Biochemist: A tryptophan sits beside an arginine in a loop of our target, an FMN-binding domain-containing protein from Actinomycetes. The binder is an antibody Fv.

Target sequence: MPGTGGSTSPSTSGSASRTVTGDAVDTRWGPVQVQLTVAGGKITDVQVVEYPANNGRDQEINAQALPVLVQETLSAQSARIDMVSGATVTSDGYIGSLQSALDRAGL

Starting design: VH: EVQLAESGGGLVQPGGSLRLSCAASGFKLGTLSTHWVRQVTGNGLEWVSTIFITGGTQYSDSVKGRFTVSRENAKNALFLQINGLRAGDTAVYYCARDPSRRSGEPELWGRGTLVTVSS VL: DIQMTQSPSSLSASLGDRVTITCRASQTIYYDLNWYQQKPGKAPKLLIYGSADDKIGVPSRFSGSGSGTDFTLTISSLQPEDFATYYCQQDEVDEHYTFGQGTRLEIK

Predicted structure:
């Protein structure tokens, strides 16, 4: 295993599979940026490539909220998802970045 | 340079309405969340409303149903429609912008606009 | 609704003093408690955001601490520019942002 997590990245060379990165959305706690993997006109994976991680508070919010937002995205196949209670700032940044990624992907 | 400027305050009768404006210069509204916060003379601060980057809105319980926040990107301005005004709504109303960690800019506040509800 | 109660409501202190202001929440705050400074005739200024160990470009004499329902702002050695009113603010409950009633810090 390479020393970073980069070696586990999904392949981008499969038929119809591509990676689309949204805008980094600036929140009061820092930027949030989402990257989609799209295949066959559907979101197959969501990676939050940038998020606030300045302190233990940010880490706790992100450990609980981001998996929920990702799951909601995969289920809804759109940016019209519920915010996570207690994490509205992070949710707002996520949804903004997600929408920009969907726009770039033509979805 | 980088500023927020509130306007639209004034004297109004109970039950009346005003439309407060907050003009931004030196930056684009909509790139950060913005808020309305009020301060009653001799008292502390009270959050009123937030409009998020995505356009979602939140309101304090004391104003919900009576106040509406909006943002017009073409005008680079934030608005607060305040209806059904009561004596308790008399305050200086501030608009404020969240800090930008990317640019390092601090949280930004306007100078406030006074709303007085006659009794 | 979360209510934020500050103590004391006012205090007098001399230059160089160590000052502690407390803020108590009516229910547990898990994520964020912020501190604001407001001088007469001026808009409030965000001083500290986050309840512990966060720094936002303020002088090192300011520090925030606490968790749960009890939080403190400490000024280790008062300077002339520190005489102001201080507010705590919770923004953990995303639908509500609640300020404490303020603590007025005056020159003795």
């Amino acid at each position: 295993m390479p020393g970073t997590g980069g070696s586990t990245s999904p392949s981008t060379s499969g038929s119809a599979s591509r990676t689309v990165t949204g805008d980094a959305v600036d929140t009061r706690w820092g930027p949030v940026q989402v990257q989609l993997t799209v295949a066959g006109g559907k979101i197959t994976d969501v990676q939050v490539v940038e998020y606030p991680a300045n302190n233990g508070r940010d880490q706790e919010i992100n450990a609980q909220a981001l998996p929920v937002l990702v799951q909601e995205t995969l289920s809804a196949q759109s940016a019209r998802i519920d915010m996570v209670s207690g994490a509205t700032v992070t949710s707002d940044g996520y949804i903004g970045s997600l929408q920009s990624a969907l726009d770039r992907a033509g979805l | 340079e980088v500023q927020l400027a509130e306007s639209g305050g004034g004297l109004v009768q109970p039950g009346g309405s005003l439309r407060l404006s907050c003009a931004a210069s030196g930056f684009k509204l909509g790139t950060l969340s913005t808020h309305w916060v009020r301060q009653v003379t001799g008292n502390g601060l009270e959050w009123v409303s937030t409009i998020f980057i995505t356009g979602g809105t939140q309101y304090s319980d004391s104003v919900k149903g009576r106040f509406t926040v909006s943002r017009e990107n073409a005008k680079n301005a934030l608005f607060l429609q305040i209806n059904g005004l009561r004596a308790g709504d008399t305050a200086v109303y501030y608009c404020a912008r969240d800090p930008s960690r990317r640019s390092g800019e601090p949280e930004l506040w306007g100078r406030g606009t006074l709303v007085t509800v006659s009794s | 609704d979360i209510q934020m109660t500050q103590s004391p409501s006012s205090l007098s202190a001399s230059l160089g003093d160590r000052v502690t202001i407390t803020c108590r929440a009516s229910q547990t705050i898990y994520y964020d408690l912020n501190w604001y400074q407001q001088k007469p005739g001026k808009a409030p200024k965000l001083l500290i955001y986050g309840s512990a160990d966060d720094k936002i470009g303020v002088p090192s004499r300011f520090s925030g601490s606490g968790s749960g329902t009890d939080f403190t702002l400490t000024i280790s050695s008062l300077q002339p520019e520190d005489f102001a009113t201080y507010y705590c603010q919770q923004d953990e409950v995303d639908e509500h942002y609640t300020f404490g009633q303020g603590t007025r810090l005056e020159i003795k």

How do they meet?

Structural biologist: All structures and binding effects here come from computation, not measurement. Binder residues carry HC or LC for heavy or light chain, unprefixed residues are the target's, and numbering is sequential along each chain. CDR-H3 lies against the loop holding D26, R28 and W29, while CDR-H2 meets the helix at D92. HC D98 and LC D91 form salt bridges with R28, and LC D32 with R57.

Biochemist: Is HC R102G an improvement over the start?

Structural biologist: No, it's a predicted step backward. This CDR-H3 arginine hydrogen-bonds to the A24 backbone and rests against D26. Glycine removes the side chain and may loosen the loop, and the mutant has no reliable pose.

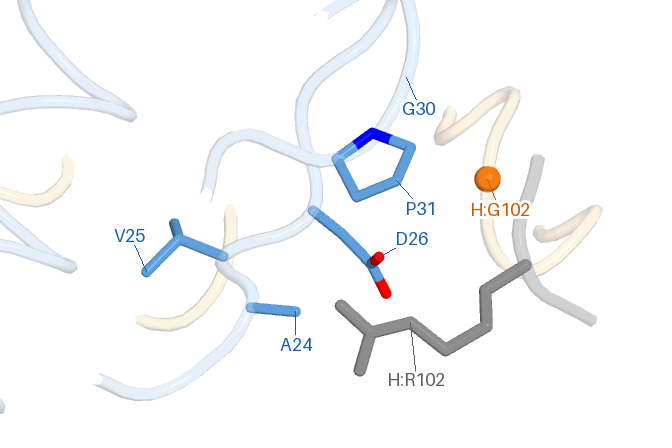
HC R102G, with the old side chain gray, the new residue orange and target residues, including A24 and D26, blue. Dashes in these pictures mark polar contacts in a single prediction; some don't hold up in repeat predictions, and the text doesn't count them.

Biochemist: Does HC L32H/R101D with LC Y49K/D94F hold the target more tightly?

Structural biologist: Seemingly not; its predicted grip loosens greatly. HC R101 originally lies against R28 and W29 and bonds to the R28 backbone, and LC Y49 also meets W29. HC L32 only grazes D26, as LC D94 does S85 and G86. Disturbing the W29 contacts is a plausible cause, but the new pose is uncertain.

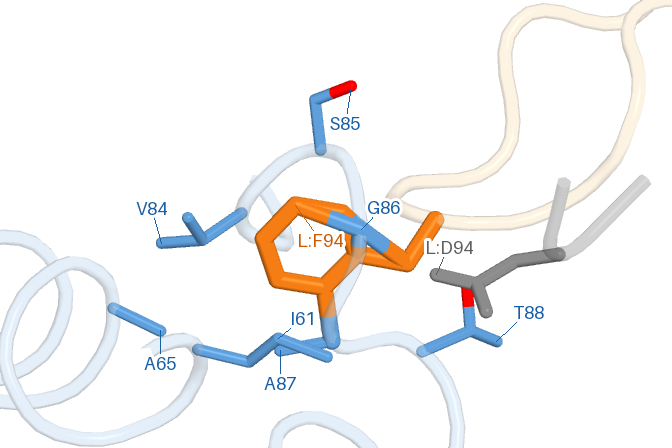
LC D94F near target S85, G86 and T88.

Biochemist: Does HC R101D with LC N34V give the target a stronger partner?

Structural biologist: No, a much weaker one in the prediction, again without a dependable pose. LC N34 hardly reaches W29, so I suspect the charge reversal, which puts a short acid near D26. Neither mutation appears alone, though.

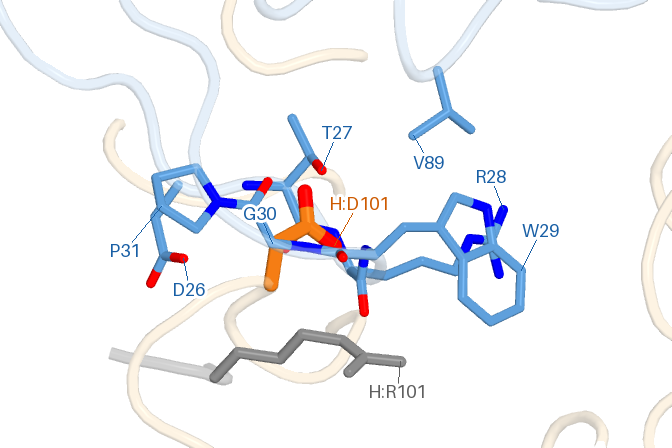
HC R101D laid onto the earlier pose, near target D26, R28 and W29.

Biochemist: I only have budget for mutants that improve binding. Does LC S51R/Y97F qualify?

Structural biologist: It doesn't; computed binding goes down. LC S51 has no lasting contact and LC Y97 just brushes V89. The mutant can't be placed reliably, and those sparse contacts don't explain the loss.

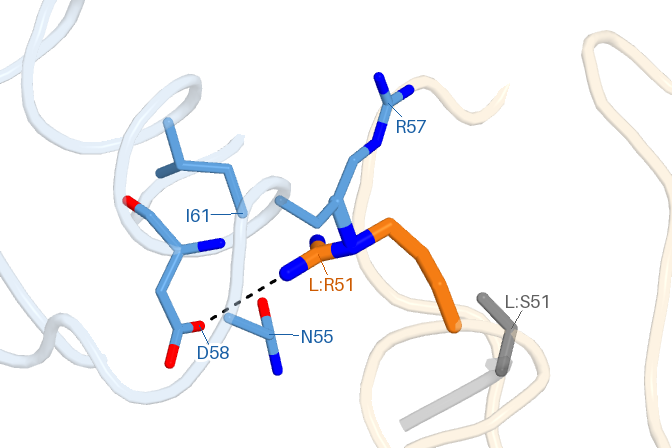
LC S51R near target N55, R57 and D58.

Biochemist: How would binding shift with HC F52Y/T54V/S100T and LC E92Y?

Structural biologist: It is predicted to strengthen, so this becomes the working design. HC Y52 keeps T88 and D92 and adds M83. HC V54 gives up a side-chain hydrogen bond to D92 but retains its backbone bond and packing on D92 and I95. HC T100 keeps its bond to D26 and adds packing there. LC Y92 leans on R57, whereas the glutamate only skimmed G86.

Nearby, HC S33 gains a bond to D92 and HC R101 trades its R28 bond for a backbone bond to T27, while LC Y31 loses I61. Better packing may be responsible, but no single mutation earns the credit.

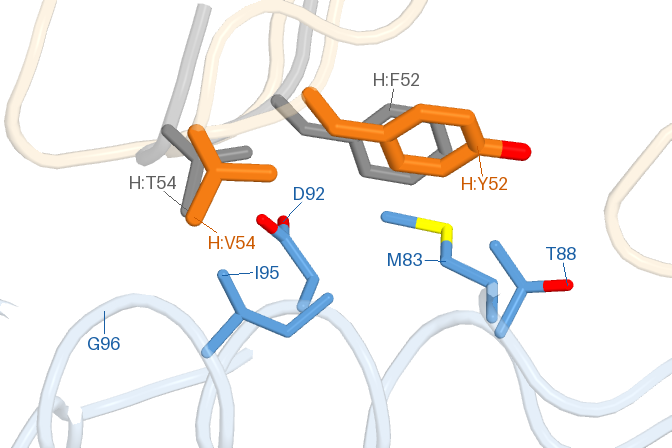
HC F52Y/T54V near target M83, T88, D92 and I95.

Biochemist: Is HC Q58Y an improvement over the working design?

Structural biologist: No, it's predicted to be on par, and isn't kept. The CDR-H2 glutamine has no stable contact. The tyrosine reaches T88, as LC E95 now does, so added contact alone need not help.

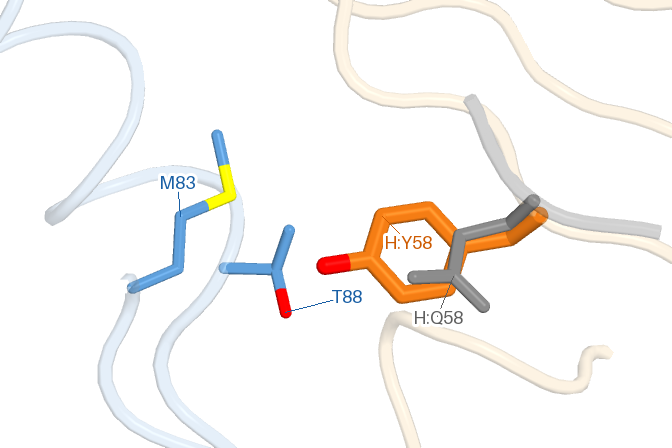
HC Q58Y near target M83 and T88.

Biochemist: Does LC E95I hold on more tightly?

Structural biologist: Seemingly not; the modelled grip loosens. The CDR-L3 glutamate only grazes S85, and isoleucine finds no steady partner. Over in CDR-H3, HC T100 loses D26, and HC R101 loses its T27 bond while settling against R28. The cost may therefore be indirect, through a shifted pose.

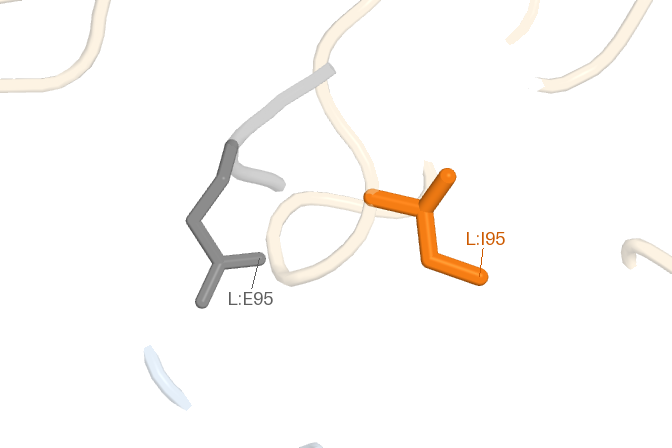
LC E95I, with the old binder laid onto the new pose and no target residue close enough to draw.

Biochemist: Would HC R101P/R102K/S103E with LC E95D make a stronger partner?

Structural biologist: No, a weaker one is predicted. In the working design, HC R101 bonds to T27 and covers W29 and G30, HC R102 meets P31 and forms a salt bridge with E50, and both HC R102 and HC S103 hydrogen-bond to D26. All three replacements lose steady contact, and LC D95 merely brushes T88. Proline lacks a backbone NH and glutamate may repel D26, so either could dislodge the loop.

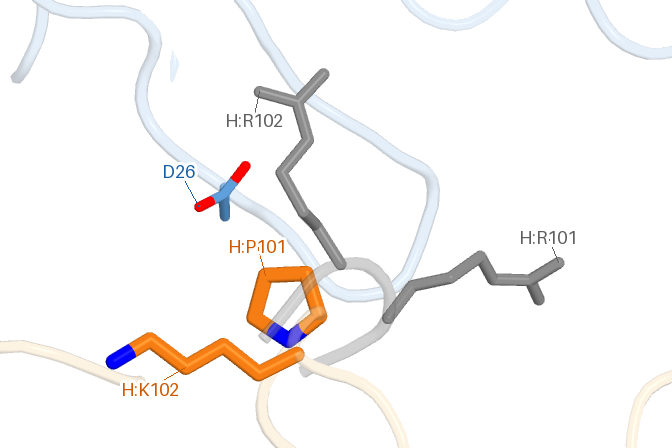
HC R101P/R102K near target D26, with the old binder laid onto the new pose.

Biochemist: Does HC P99Q/R102H with LC D32F/N34W qualify for my budget?

Structural biologist: It doesn't; predicted binding falls sharply, and no trustworthy pose emerges. The mutations remove the salt-bridge partners of E50 and R57, replace the proline lying against R28, and add bulk where LC N34 grazes R28. The lost charge pairs are likely contributors.

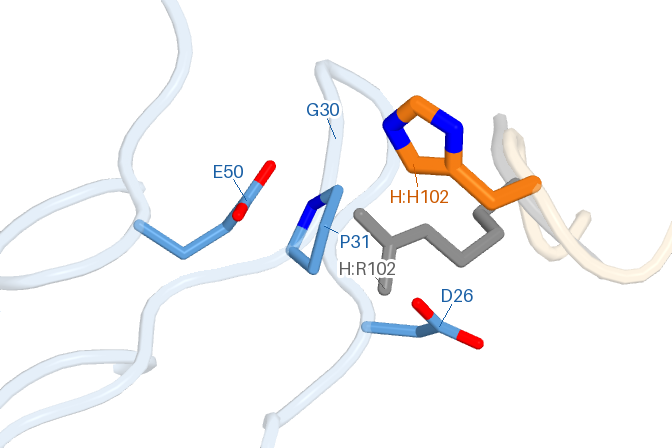
HC R102H near target D26, P31 and E50.

Biochemist: What happens to binding with HC S33P and LC V93T?

Structural biologist: It is expected to strengthen, and both join the working design. The CDR-H1 proline gives up serine's hydrogen bond to D92, and LC T93 just reaches R57, where valine had no steady contact. The gains are in neighbouring CDR-L3 residues: LC Y92 makes a backbone bond to R57, LC D94 bonds to W29, and LC E95 rests on T88. That loop may be better seated, through either mutation.

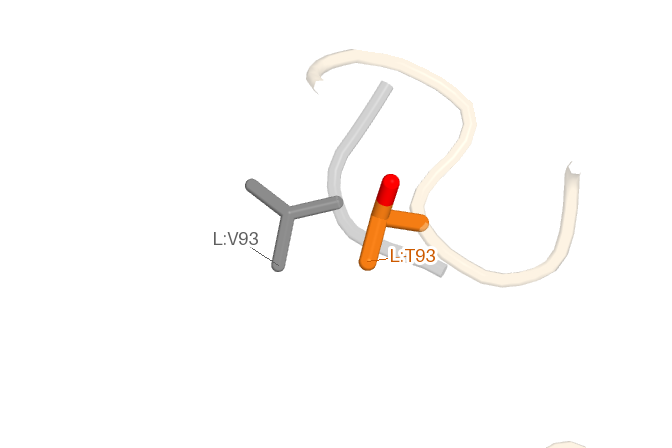
LC V93T, with no target residue close enough to draw.

Biochemist: Is HC Y52S/R102Y an improvement?

Structural biologist: No, it's a large predicted step backward, with an unresolved pose. Serine is probably too small to replace the ring against T88 and D92, and tyrosine cannot reproduce arginine's salt bridge to E50.

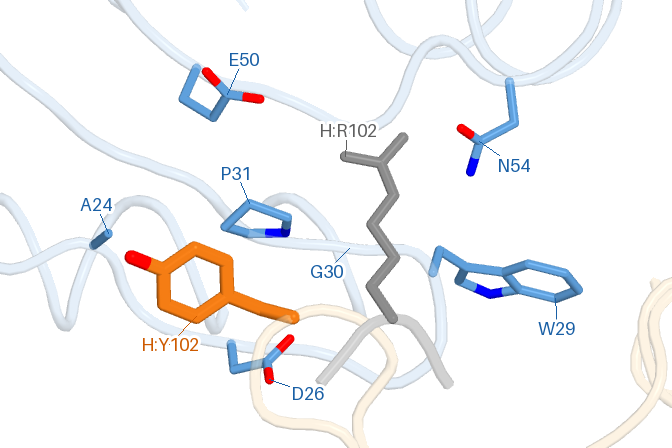
HC R102Y near target D26, P31 and E50.

Biochemist: Does HC G56Y tighten the hold?

Structural biologist: Seemingly yes; computed binding improves, and the working design takes it on. Glycine makes no steady contact, whereas tyrosine lies against M83 and T88. This lone CDR-H2 mutation earns the credit, probably by covering methionine's nonpolar surface, which HC Y58 doesn't reach.

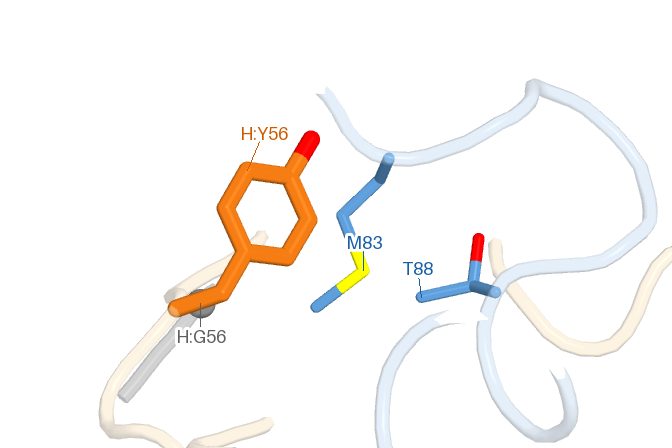
HC G56Y near target M83 and T88.

Biochemist: Does HC I53H/Y56M/P99E/R101Y give the target a stronger partner?

Structural biologist: No, a far weaker one by prediction. HC H53 keeps the backbone bond to D92 but packs against V25 instead, HC M56 keeps M83 but loses T88, and HC E99 still meets R28. HC Y101 covers W29, G30 and P31 and bonds to D26 and N54, yet the T27 bond disappears. HC T100 and HC S103 also lose contacts with D26. The new contacts apparently don't repay these losses.

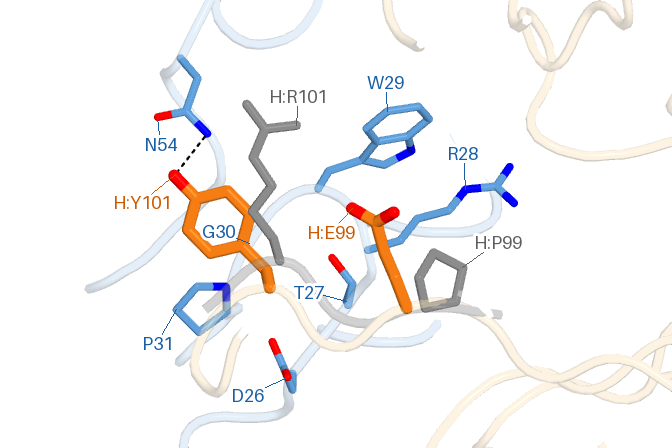
HC P99E/R101Y near target D26, T27, R28, W29 and N54.

Biochemist: Does HC I53T/R101P earn a place in the budget?

Structural biologist: It doesn't; modelled binding drops steeply. HC T53 adds a hydrogen bond to D92, but HC P101 leaves T27, W29 and G30 and scarcely reaches R28. HC R102 and HC S103 lose their backbone bonds to D26, suggesting that proline distorts the whole stretch.

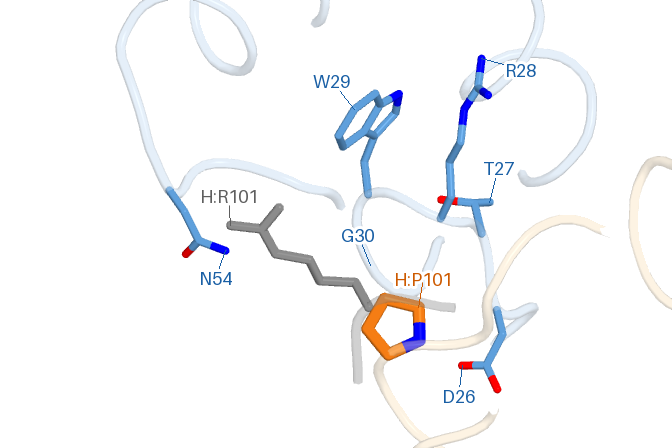
HC R101P near target D26, T27, R28 and W29.

Biochemist: How would binding shift with LC Y30D?

Structural biologist: It is predicted to stay about level, so tyrosine remains. Both residues lie against R57 from CDR-L1, and aspartate adds a salt bridge. HC R101 gains a bond to N54, but LC D91 loses its bridge to R28, so the changes may cancel.

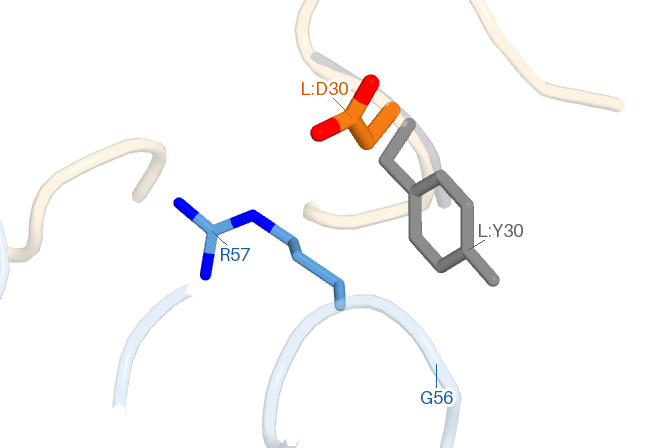
LC Y30D near target G56 and R57.

Biochemist: Is HC L32R/I53T with LC Y30G/E95I an improvement?

Structural biologist: No, a big step backward is predicted. LC G30 loses the packing against R57, and LC I95 loses glutamate's hydrogen bond to T88. LC D94 gains a bond to T88 but stops packing against V89. HC R32 loses leucine's faint touch on D26, while HC T53 again adds a bond to D92. The light-chain losses plausibly dominate, since LC E95I is also unfavorable alone.

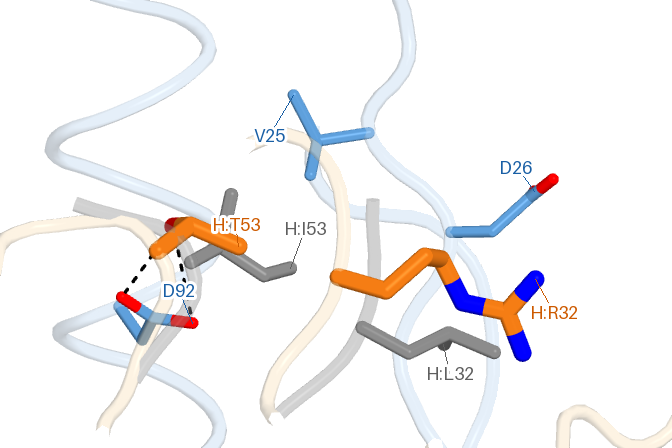
HC L32R/I53T near target V25, D26 and D92.

Biochemist: Which design comes out best overall?

Structural biologist: The one carrying HC S33P/F52Y/T54V/G56Y/S100T and LC E92Y/V93T. It is predicted to bind far better than the start, with a confidently modelled interface.

Final sequence: VH: EVQLAESGGGLVQPGGSLRLSCAASGFKLGTLPTHWVRQVTGNGLEWVSTIYIVGYTQYSDSVKGRFTVSRENAKNALFLQINGLRAGDTAVYYCARDPTRRSGEPELWGRGTLVTVSS VL: DIQMTQSPSSLSASLGDRVTITCRASQTIYYDLNWYQQKPGKAPKLLIYGSADDKIGVPSRFSGSGSGTDFTLTISSLQPEDFATYYCQQDYTDEHYTFGQGTRLEIK

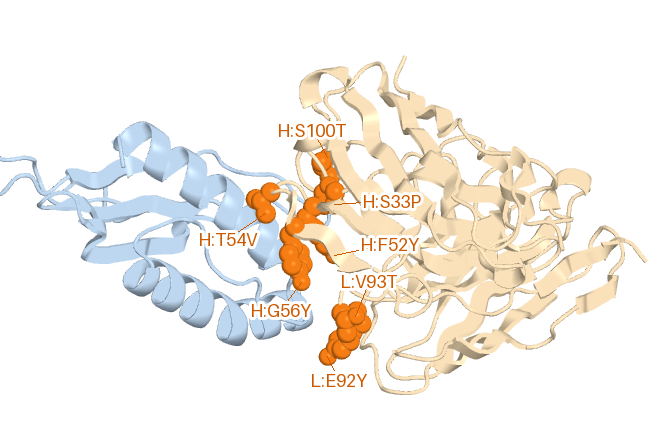
The final complex, with the target pale blue, the binder pale orange and side chains that differ from the start as orange spheres.

Biochemist: So what does this target want from a binder?

Structural biologist: The predictions favor a CDR-H3 that follows the D26 to P31 loop through backbone hydrogen bonds, with HC R101 over W29, HC R102 paired with E50, and small hydroxyl residues, HC T100 and HC S103, beside D26. They favor aromatic rings in CDR-H2, with HC Y52 against T88 and D92 and, most clearly, HC Y56 against M83 and T88. Aliphatic HC I53 and HC V54 hold D92 through backbone bonds and packing.

The preferred designs meet the target's arginines with acids, HC D98 and LC D91 at R28 and LC D32 at R57, and keep LC D94 and LC E95 for hydrogen bonds around T88. LC position 30 accepts tyrosine or aspartate against R57.

The predictions disfavor HC R102G and LC E95I individually, and every combination that replaces either CDR-H3 arginine. An extra contact seems worth having only when the existing ones around the W29 loop survive.